Q: What surface of the target does this minibinder cover?

A: It covers a mostly helical face of a DUF6310 domain-containing protein from Cystobacterineae, along with neighbouring loops and charged strand residues. All structures and outcomes here come from computational prediction and assessment of the interface, not from measurement.

Q: The target sequence is: MQRETNPAPERSGSTRGPSAPLATEHRRPECDPVPVPHRGGDDAHNQCADRFPPNRYPGKDVLVHGKRIDALHVGKRVLWEIKTDPFDTYSDFLQEQVAGNQVEELQSERTTATACGYDFVVGVSSAAHQAVLLALEPNLGLVVTGCKR

The 70-residue starting binder, our first baseline, is: QSSLERFLDPLYEHGRRVLAEGNPAKIRATLIDFYRARGYAAHSRQPVSEEHRREFERLVGALRERLAAA

Predicted starting complex, target first:
């Protein structure tokens, strides 16, 4: 595999044109993960977000290009969003409303994550939650964590 | 209008419809939905207008009152 280095000077002596892009092409400071304390989750949510991936920055969310994501996977470029909603206890009506709202937010987060070179995974507490979200958006990367409130 | 407010609007319309119908079983089920939605909203990072907050509490109150009268 050949790699292109740069950004060299515009008229760099890069003789091979073969890209060596992977190490340097994603040098966008806005995509650097910035650890920030967990916000908006209770203890059960935050413990799940720290343990299940596992989280590179225990106790912390990460900011990536202005998006607050629950966890960055240890040793991997994978961003995790953790949902601990007791979805399987909801009425059909509430499941539809919650899942529709969640898909909108998750799609926005996934778009940002992938634009910054991360994979994006959503962890949910139950198979029912996974099934409804996948029915709405088949391209979401979803896993069942089993984390309970 | 935030994403959470867009989630709440259909819930409020549903609550108003159930109150108009007056079916006690639907009133009970809808009140449970409102309590579940409160829990969901508490973990949201989205803003909610004072108008949406007041309407939530008004509908919960109306649902509770109708159920207690049954």
């Amino acid at each position: 595999m050949q790699r292109e280095t740069n950004p060299a000077p515009e008229r760099s002596g890069s003789t091979r044109g073969p890209s060596a892009p992977l190490a340097t092409e994603h040098r966008r400071p806005e995509c650097d993960p910035v650890p920030v304390p967990h916000r908006g989750g209770d203890d059960a949510h935050n413990q799940c977000a720290d343990r299940f991936p596992p989280n590179r920055y225990p106790g912390k969310d990460v900011l990536v290009h202005g998006k607050r994501i629950d966890a960055l996977h240890v040793g991997k470029r994978v961003l995790w969003e953790i949902k601990t909603d007791p979805f399987d206890t909801y009425s059909d009506f509430l499941q539809e409303q919650v899942a529709g709202n969640q898909v909108e937010e998750l799609q926005s987060e996934r778009t940002t994550a992938t634009a910054c070179g991360y994979d994006f995974v959503v962890g949910v507490s139950s198979a029912a939650h996974q099934a409804v979200l996948l029915a709405l958006e088949p391209n979401l990367g979803l896993v069942v964590t089993g984390c309970k409130r | 209008q935030s994403s959470l407010e867009r989630f709440l609007d259909p819930l409020y319309e549903h609550g108003r419809r159930v109150l108009a119908e007056g079916n006690p079983a639907k009133i009970r089920a809808t009140l449970i939905d409102f309590y579940r939605a409160r829990g969901y909203a508490a973990h949201s990072r989205q803003p909610v207008s004072e108008e949406h907050r007041r309407e939530f509490e008004r509908l919960v109150g109306a649902l509770r009152e109708r159920l207690a009268a049954a």

What does the substitution L4N do in the binder's first helix?

A: It leaves predicted binding about the same. Leu4 only grazes the target's Asn101, and Asn4 makes no lasting contact, so this position seems to contribute little. The baseline stays.

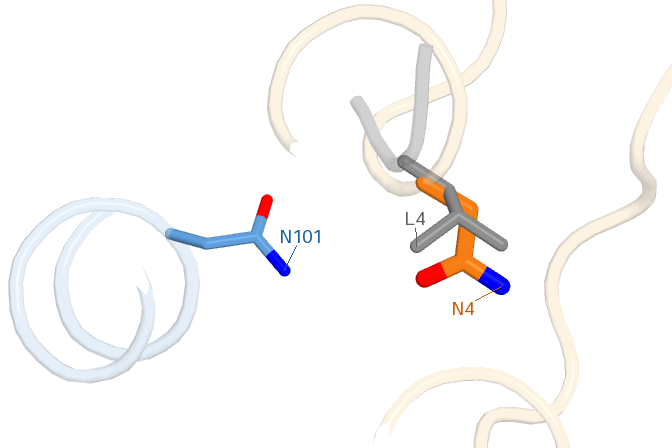
L4N beside target Asn101, with the old side chain gray, the new one orange and target residues blue. Only one of the repeated predictions is pictured each time, with dashes for its possible hydrogen bonds; a bond that most other predictions lack is treated as absent in the text.

Q: What about H14F/R45Y?

A: This candidate is far less likely to bind, by the model, and is dropped. In the baseline, His14 rests against target Phe93, while Arg45, in a binder loop, hydrogen-bonds to the backbone of target Arg39. No reliable placement emerges for the candidate, so the loss cannot be traced to either substitution.

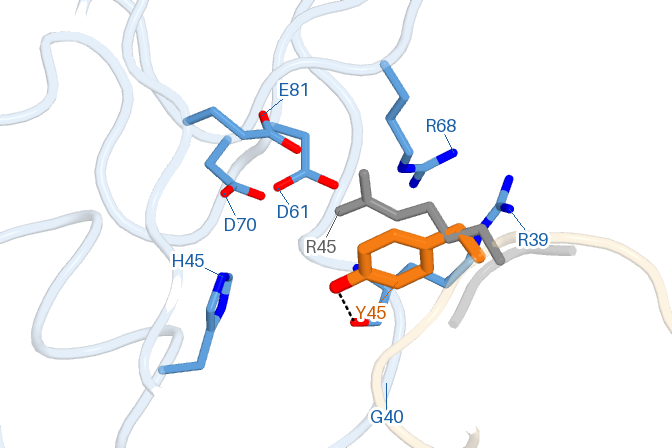
R45Y with target Arg39, Asp61, Arg68, Asp70 and Glu81.

Q: And H14K/H43G?

A: The pair is predicted to strengthen binding and becomes the baseline. Lys14 keeps the contact with target Phe93, plausibly through its long hydrocarbon stem. Gly43, in the second helix, gives up histidine's hydrogen bond to target Arg149 and just brushes Gly40, while the binder's Tyr40 gains contact with target Asp85. Removing bulk may let this end settle closer, though neither substitution is isolated.

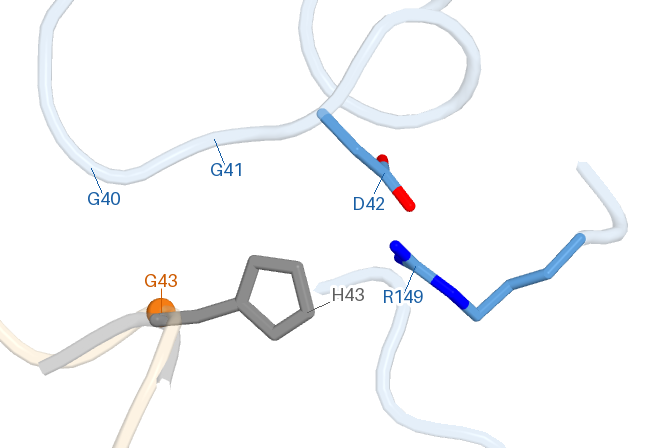
H43G near target Gly40, Asp42 and Arg149.

Q: What does F7M do in the first helix?

A: It makes binding more likely, by the model, and is carried forward. In the baseline, Phe7 lies against the target's Asn101; Met7 reaches Gln97 and Val98 as well. A flexible, unbranched side chain probably follows this helical surface better than a rigid ring.

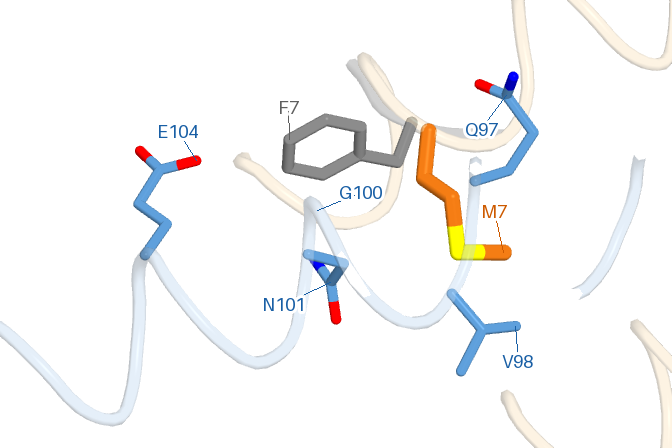
F7M against target Gln97, Val98 and Asn101.

Q: How does D33E fare in the second helix?

A: It is predicted to weaken binding sharply and is discarded. The binder's Asp33 hydrogen-bonds to target Ser91, and with glutamate the model finds no dependable complex. The charge is unchanged, which suggests that one extra carbon is too much reach for this site.

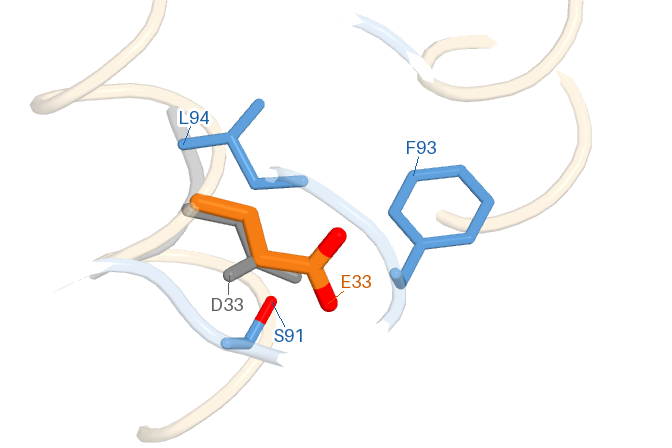
D33E laid onto the earlier design's pose, near target Ser91, Phe93 and Leu94.

Q: What happens with K14H/R36K?

A: Binding is predicted to weaken, so the baseline stands. The restored His14 still touches target Phe93. In the second helix, Arg36 hydrogen-bonds to target Thr89 and leans on Tyr90 and Leu94, whereas Lys36 keeps only Tyr90. Those losses may outweigh a new salt bridge from the binder's Arg45 to target Asp70, but the change at 14 could also matter.

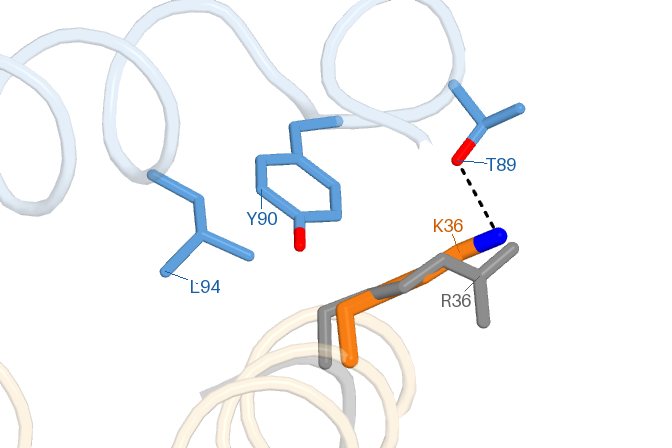
R36K beside target Thr89, Tyr90 and Leu94.

Q: And D33N/Q46D?

A: By the model, this candidate is much less likely to bind, and it is set aside. Both substitutions alter hydrogen-bonding residues: Asp33 pairs with target Ser91, and Gln46, in the loop, with target Asn101. One removes a negative charge and the other adds one. With no trustworthy arrangement to inspect, either could be responsible.

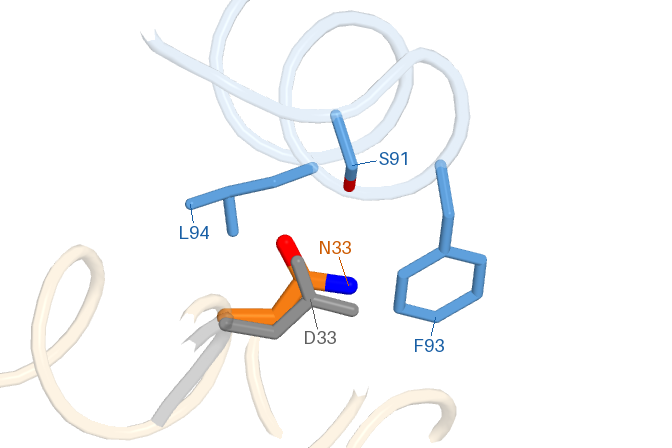
D33N laid onto the earlier design's pose, near target Ser91, Phe93 and Leu94.

Q: What about A37Q in the second helix?

A: A large loss of binding is predicted, and alanine stays. The binder's Ala37 makes only slight contact with target Leu94, yet glutamine leaves the model unable to place the binder convincingly. There may be little room for a longer, polar side chain beside this hydrophobic residue.

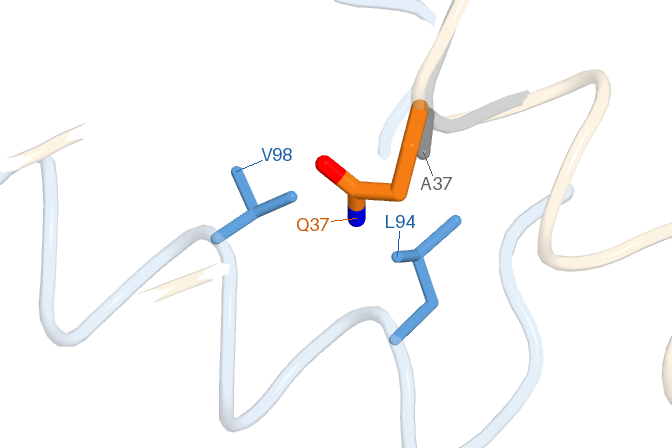
A37Q laid onto the earlier design's pose, near target Leu94 and Val98.

Q: What comes of R6D/M7Y?

A: Together they are predicted to weaken binding greatly, with no credible docking, and are rejected. Arg6 forms a salt bridge with target Glu104, which aspartate would be expected to repel. Tyrosine also puts a ring back where Met7 fits against target Gln97, Val98 and Asn101. Either or both could do the damage.

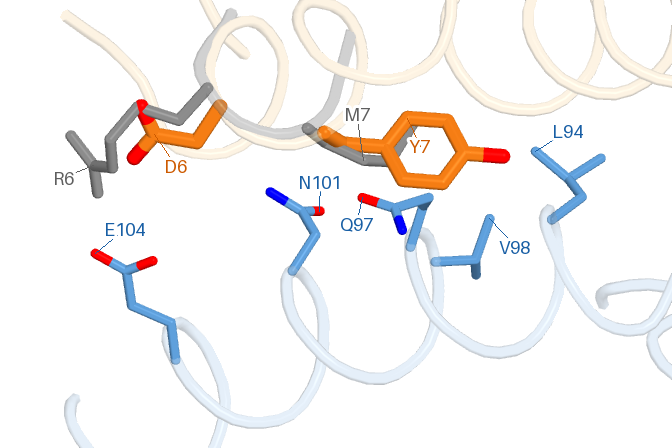
R6D/M7Y laid onto the earlier design's pose, near target Gln97, Val98, Asn101 and Glu104.

Q: How about P10V/R36Q?

A: This candidate is more likely to bind, by the model, and is the new baseline. Val10 covers target Phe93 and Gln97 as proline did, and may suit the first helix better because it restores a backbone hydrogen-bond donor. Gln36 loses target Leu94 but keeps Tyr90 and the hydrogen bond to Thr89, which Lys36 lacked. The binder's Arg45 gains a salt bridge to target Asp70, while Met7 and Leu11 lose some packing. The credit cannot be divided.

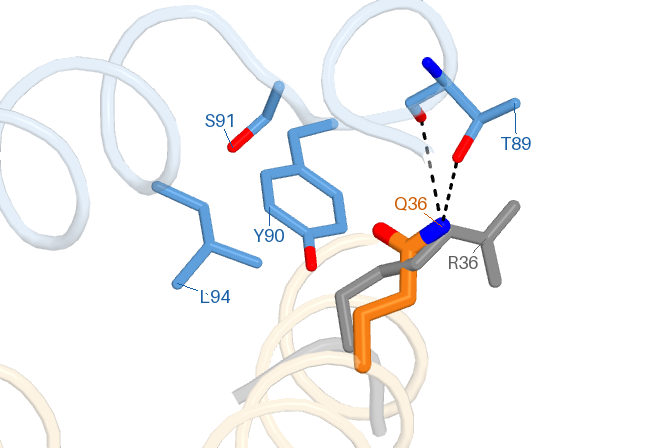
R36Q beside target Thr89, Tyr90 and Leu94.

Q: And V10I/R45M?

A: Predicted binding weakens sharply, and neither is kept. Ile10 touches the same target residues as valine. Arg45, however, forms salt bridges with target Asp61, Asp70 and Glu81 and hydrogen-bonds to the backbones of Arg39 and Arg68, despite Arg68's positive charge. Neutral Met45 merely rests against target Gly40, and the binder's Ser3 loses its hydrogen bonds too. Losing the arginine network is the likeliest cause, and extra packing elsewhere does not compensate.

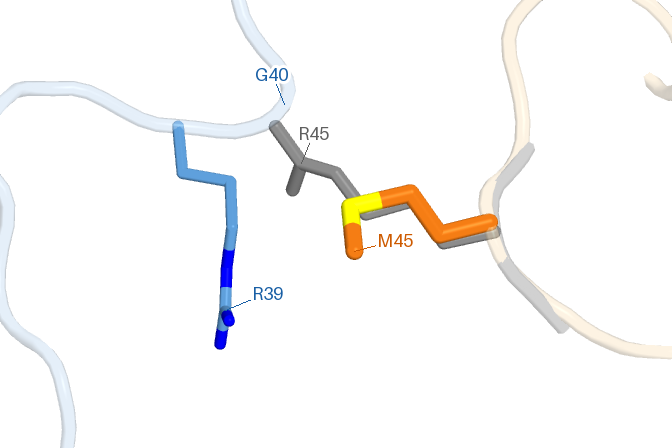
R45M near target Arg39 and Gly40, with the old binder laid onto the new pose.

Q: What does M7L/Q36V do?

A: It makes the binder less likely to bind, by the model, so the baseline holds. Leu7 keeps methionine's contacts with target Gln97 and Val98 and adds Asn101. Val36 touches target Tyr90 and Leu94 but cannot make the hydrogen bond to Thr89. Both weaker candidates altered at 36 lack that bond, which hints at its value, although each carries another substitution.

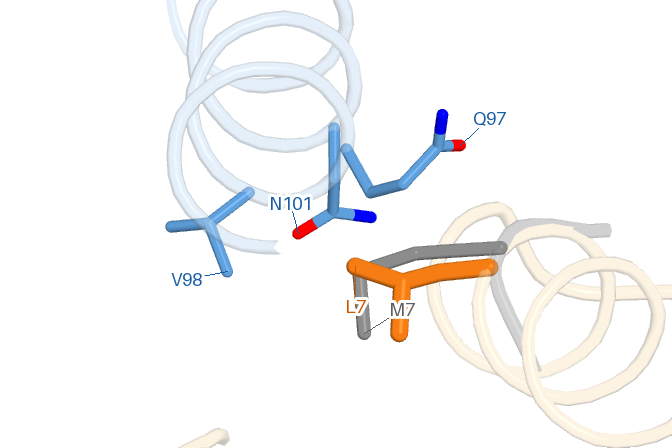
M7L against target Gln97, Val98 and Asn101.

Q: What about G43S/G61A?

A: The model predicts essentially no change in binding, and the baseline is retained. Ser43 skims target Gly40, as glycine does, and also Asp85. Binder position 61, in the third helix, has no persistent target contact with either residue. Both sites appear to tolerate a small addition.

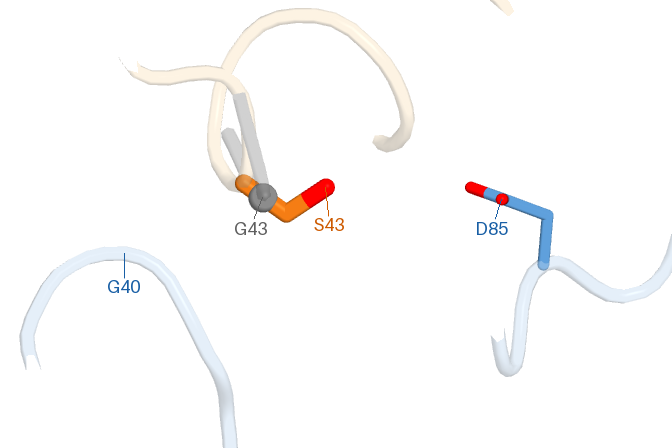
G43S near target Gly40 and Asp85.

Q: And D33K/A42S?

A: The pair is predicted to weaken binding severely and is not adopted. Lysine reverses the charge and lengthens the side chain where Asp33 bonds to target Ser91; Ala42, in the same helix, only grazes target Gly40. No reliable complex emerges. The results with Glu33 and Asn33 make position 33 the main suspect, without clearing Ser42.

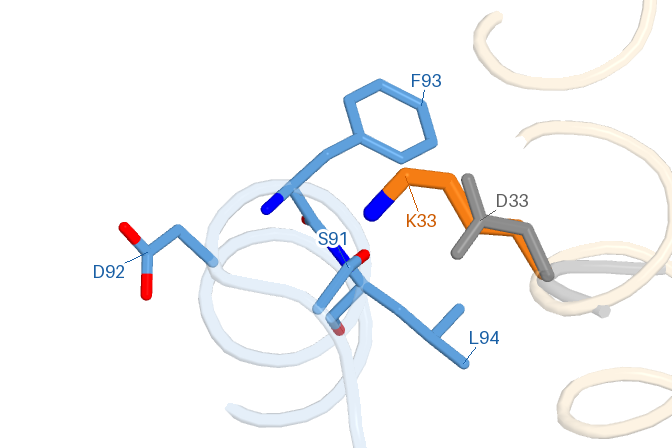
D33K laid onto the earlier design's pose, near target Ser91, Asp92 and Phe93.

Q: How does S3G/Y40K fare?

A: It is far less likely to bind, by the model, and is dropped. At the start of the first helix, Ser3 hydrogen-bonds to target Asn101 and Glu104, which Gly3 hardly reaches. In the second helix, Tyr40 spans target Asp85, Val98, Asn101 and Gln102 and hydrogen-bonds to Asn101. Lys40 keeps Val98 and forms a salt bridge with Asp85, but that apparently cannot replace the ring's broad contact and the bonds lost at both sites.

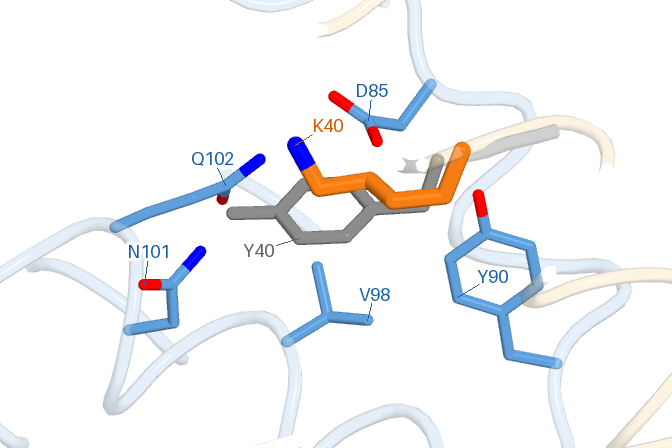
Y40K among target Asp85, Val98, Asn101 and Gln102.

Q: What about S3H/L11I?

A: Predicted binding stays roughly level, so the baseline is unchanged. His3 preserves the backbone hydrogen bond to target Asn101 and a bond to Glu104, trading serine's other bond to Asn101 for packing against Glu104. Ile11 sits more fully against target Phe93 than leucine, with no evident net benefit.

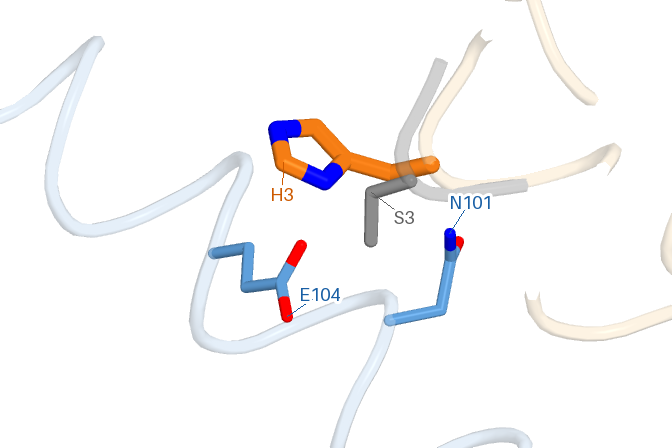
S3H beside target Asn101 and Glu104.

Q: Which design comes out best overall?

A: The one carrying F7M/P10V/H14K/R36Q/H43G. By the model, it is far more likely to bind than the starting design, and its interface is predicted with confidence. Its sequence is: QSSLERMLDVLYEKGRRVLAEGNPAKIRATLIDFYQARGYAAGSRQPVSEEHRREFERLVGALRERLAAA

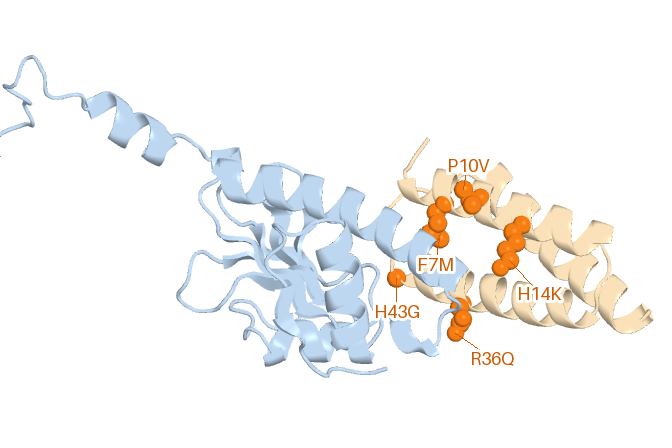
The final complex, with the target pale blue, the binder pale orange and side chains that differ from the start as orange spheres.

Q: What does this target want from a binder?

A: On the binder's first helix, the predictions favor a hydrogen-bonding residue at 3 and arginine at 6, facing target Asn101 and Glu104. They favor flexible methionine at 7 against target Gln97 and Val98, with Val10 and Lys14 covering target Phe93.

On the second helix, they favor short, acidic Asp33 for target Ser91, a hydrogen-bonding side chain such as glutamine at 36 for target Thr89, and Tyr40's broad ring around target Val98 and Asn101. Small residues suit 37 and 43. In the loop, Arg45 engages the target's acidic cluster of Asp61, Asp70 and Glu81, and Gln46 bonds to target Asn101.

The predictions argue most directly against lengthening Asp33 or putting glutamine at 37, and favor methionine over a ring at 7. On the evidence of paired substitutions, they also discourage an acid at 6, replacing Tyr40 or Arg45, and trading hydrogen bonds for extra hydrophobic contact.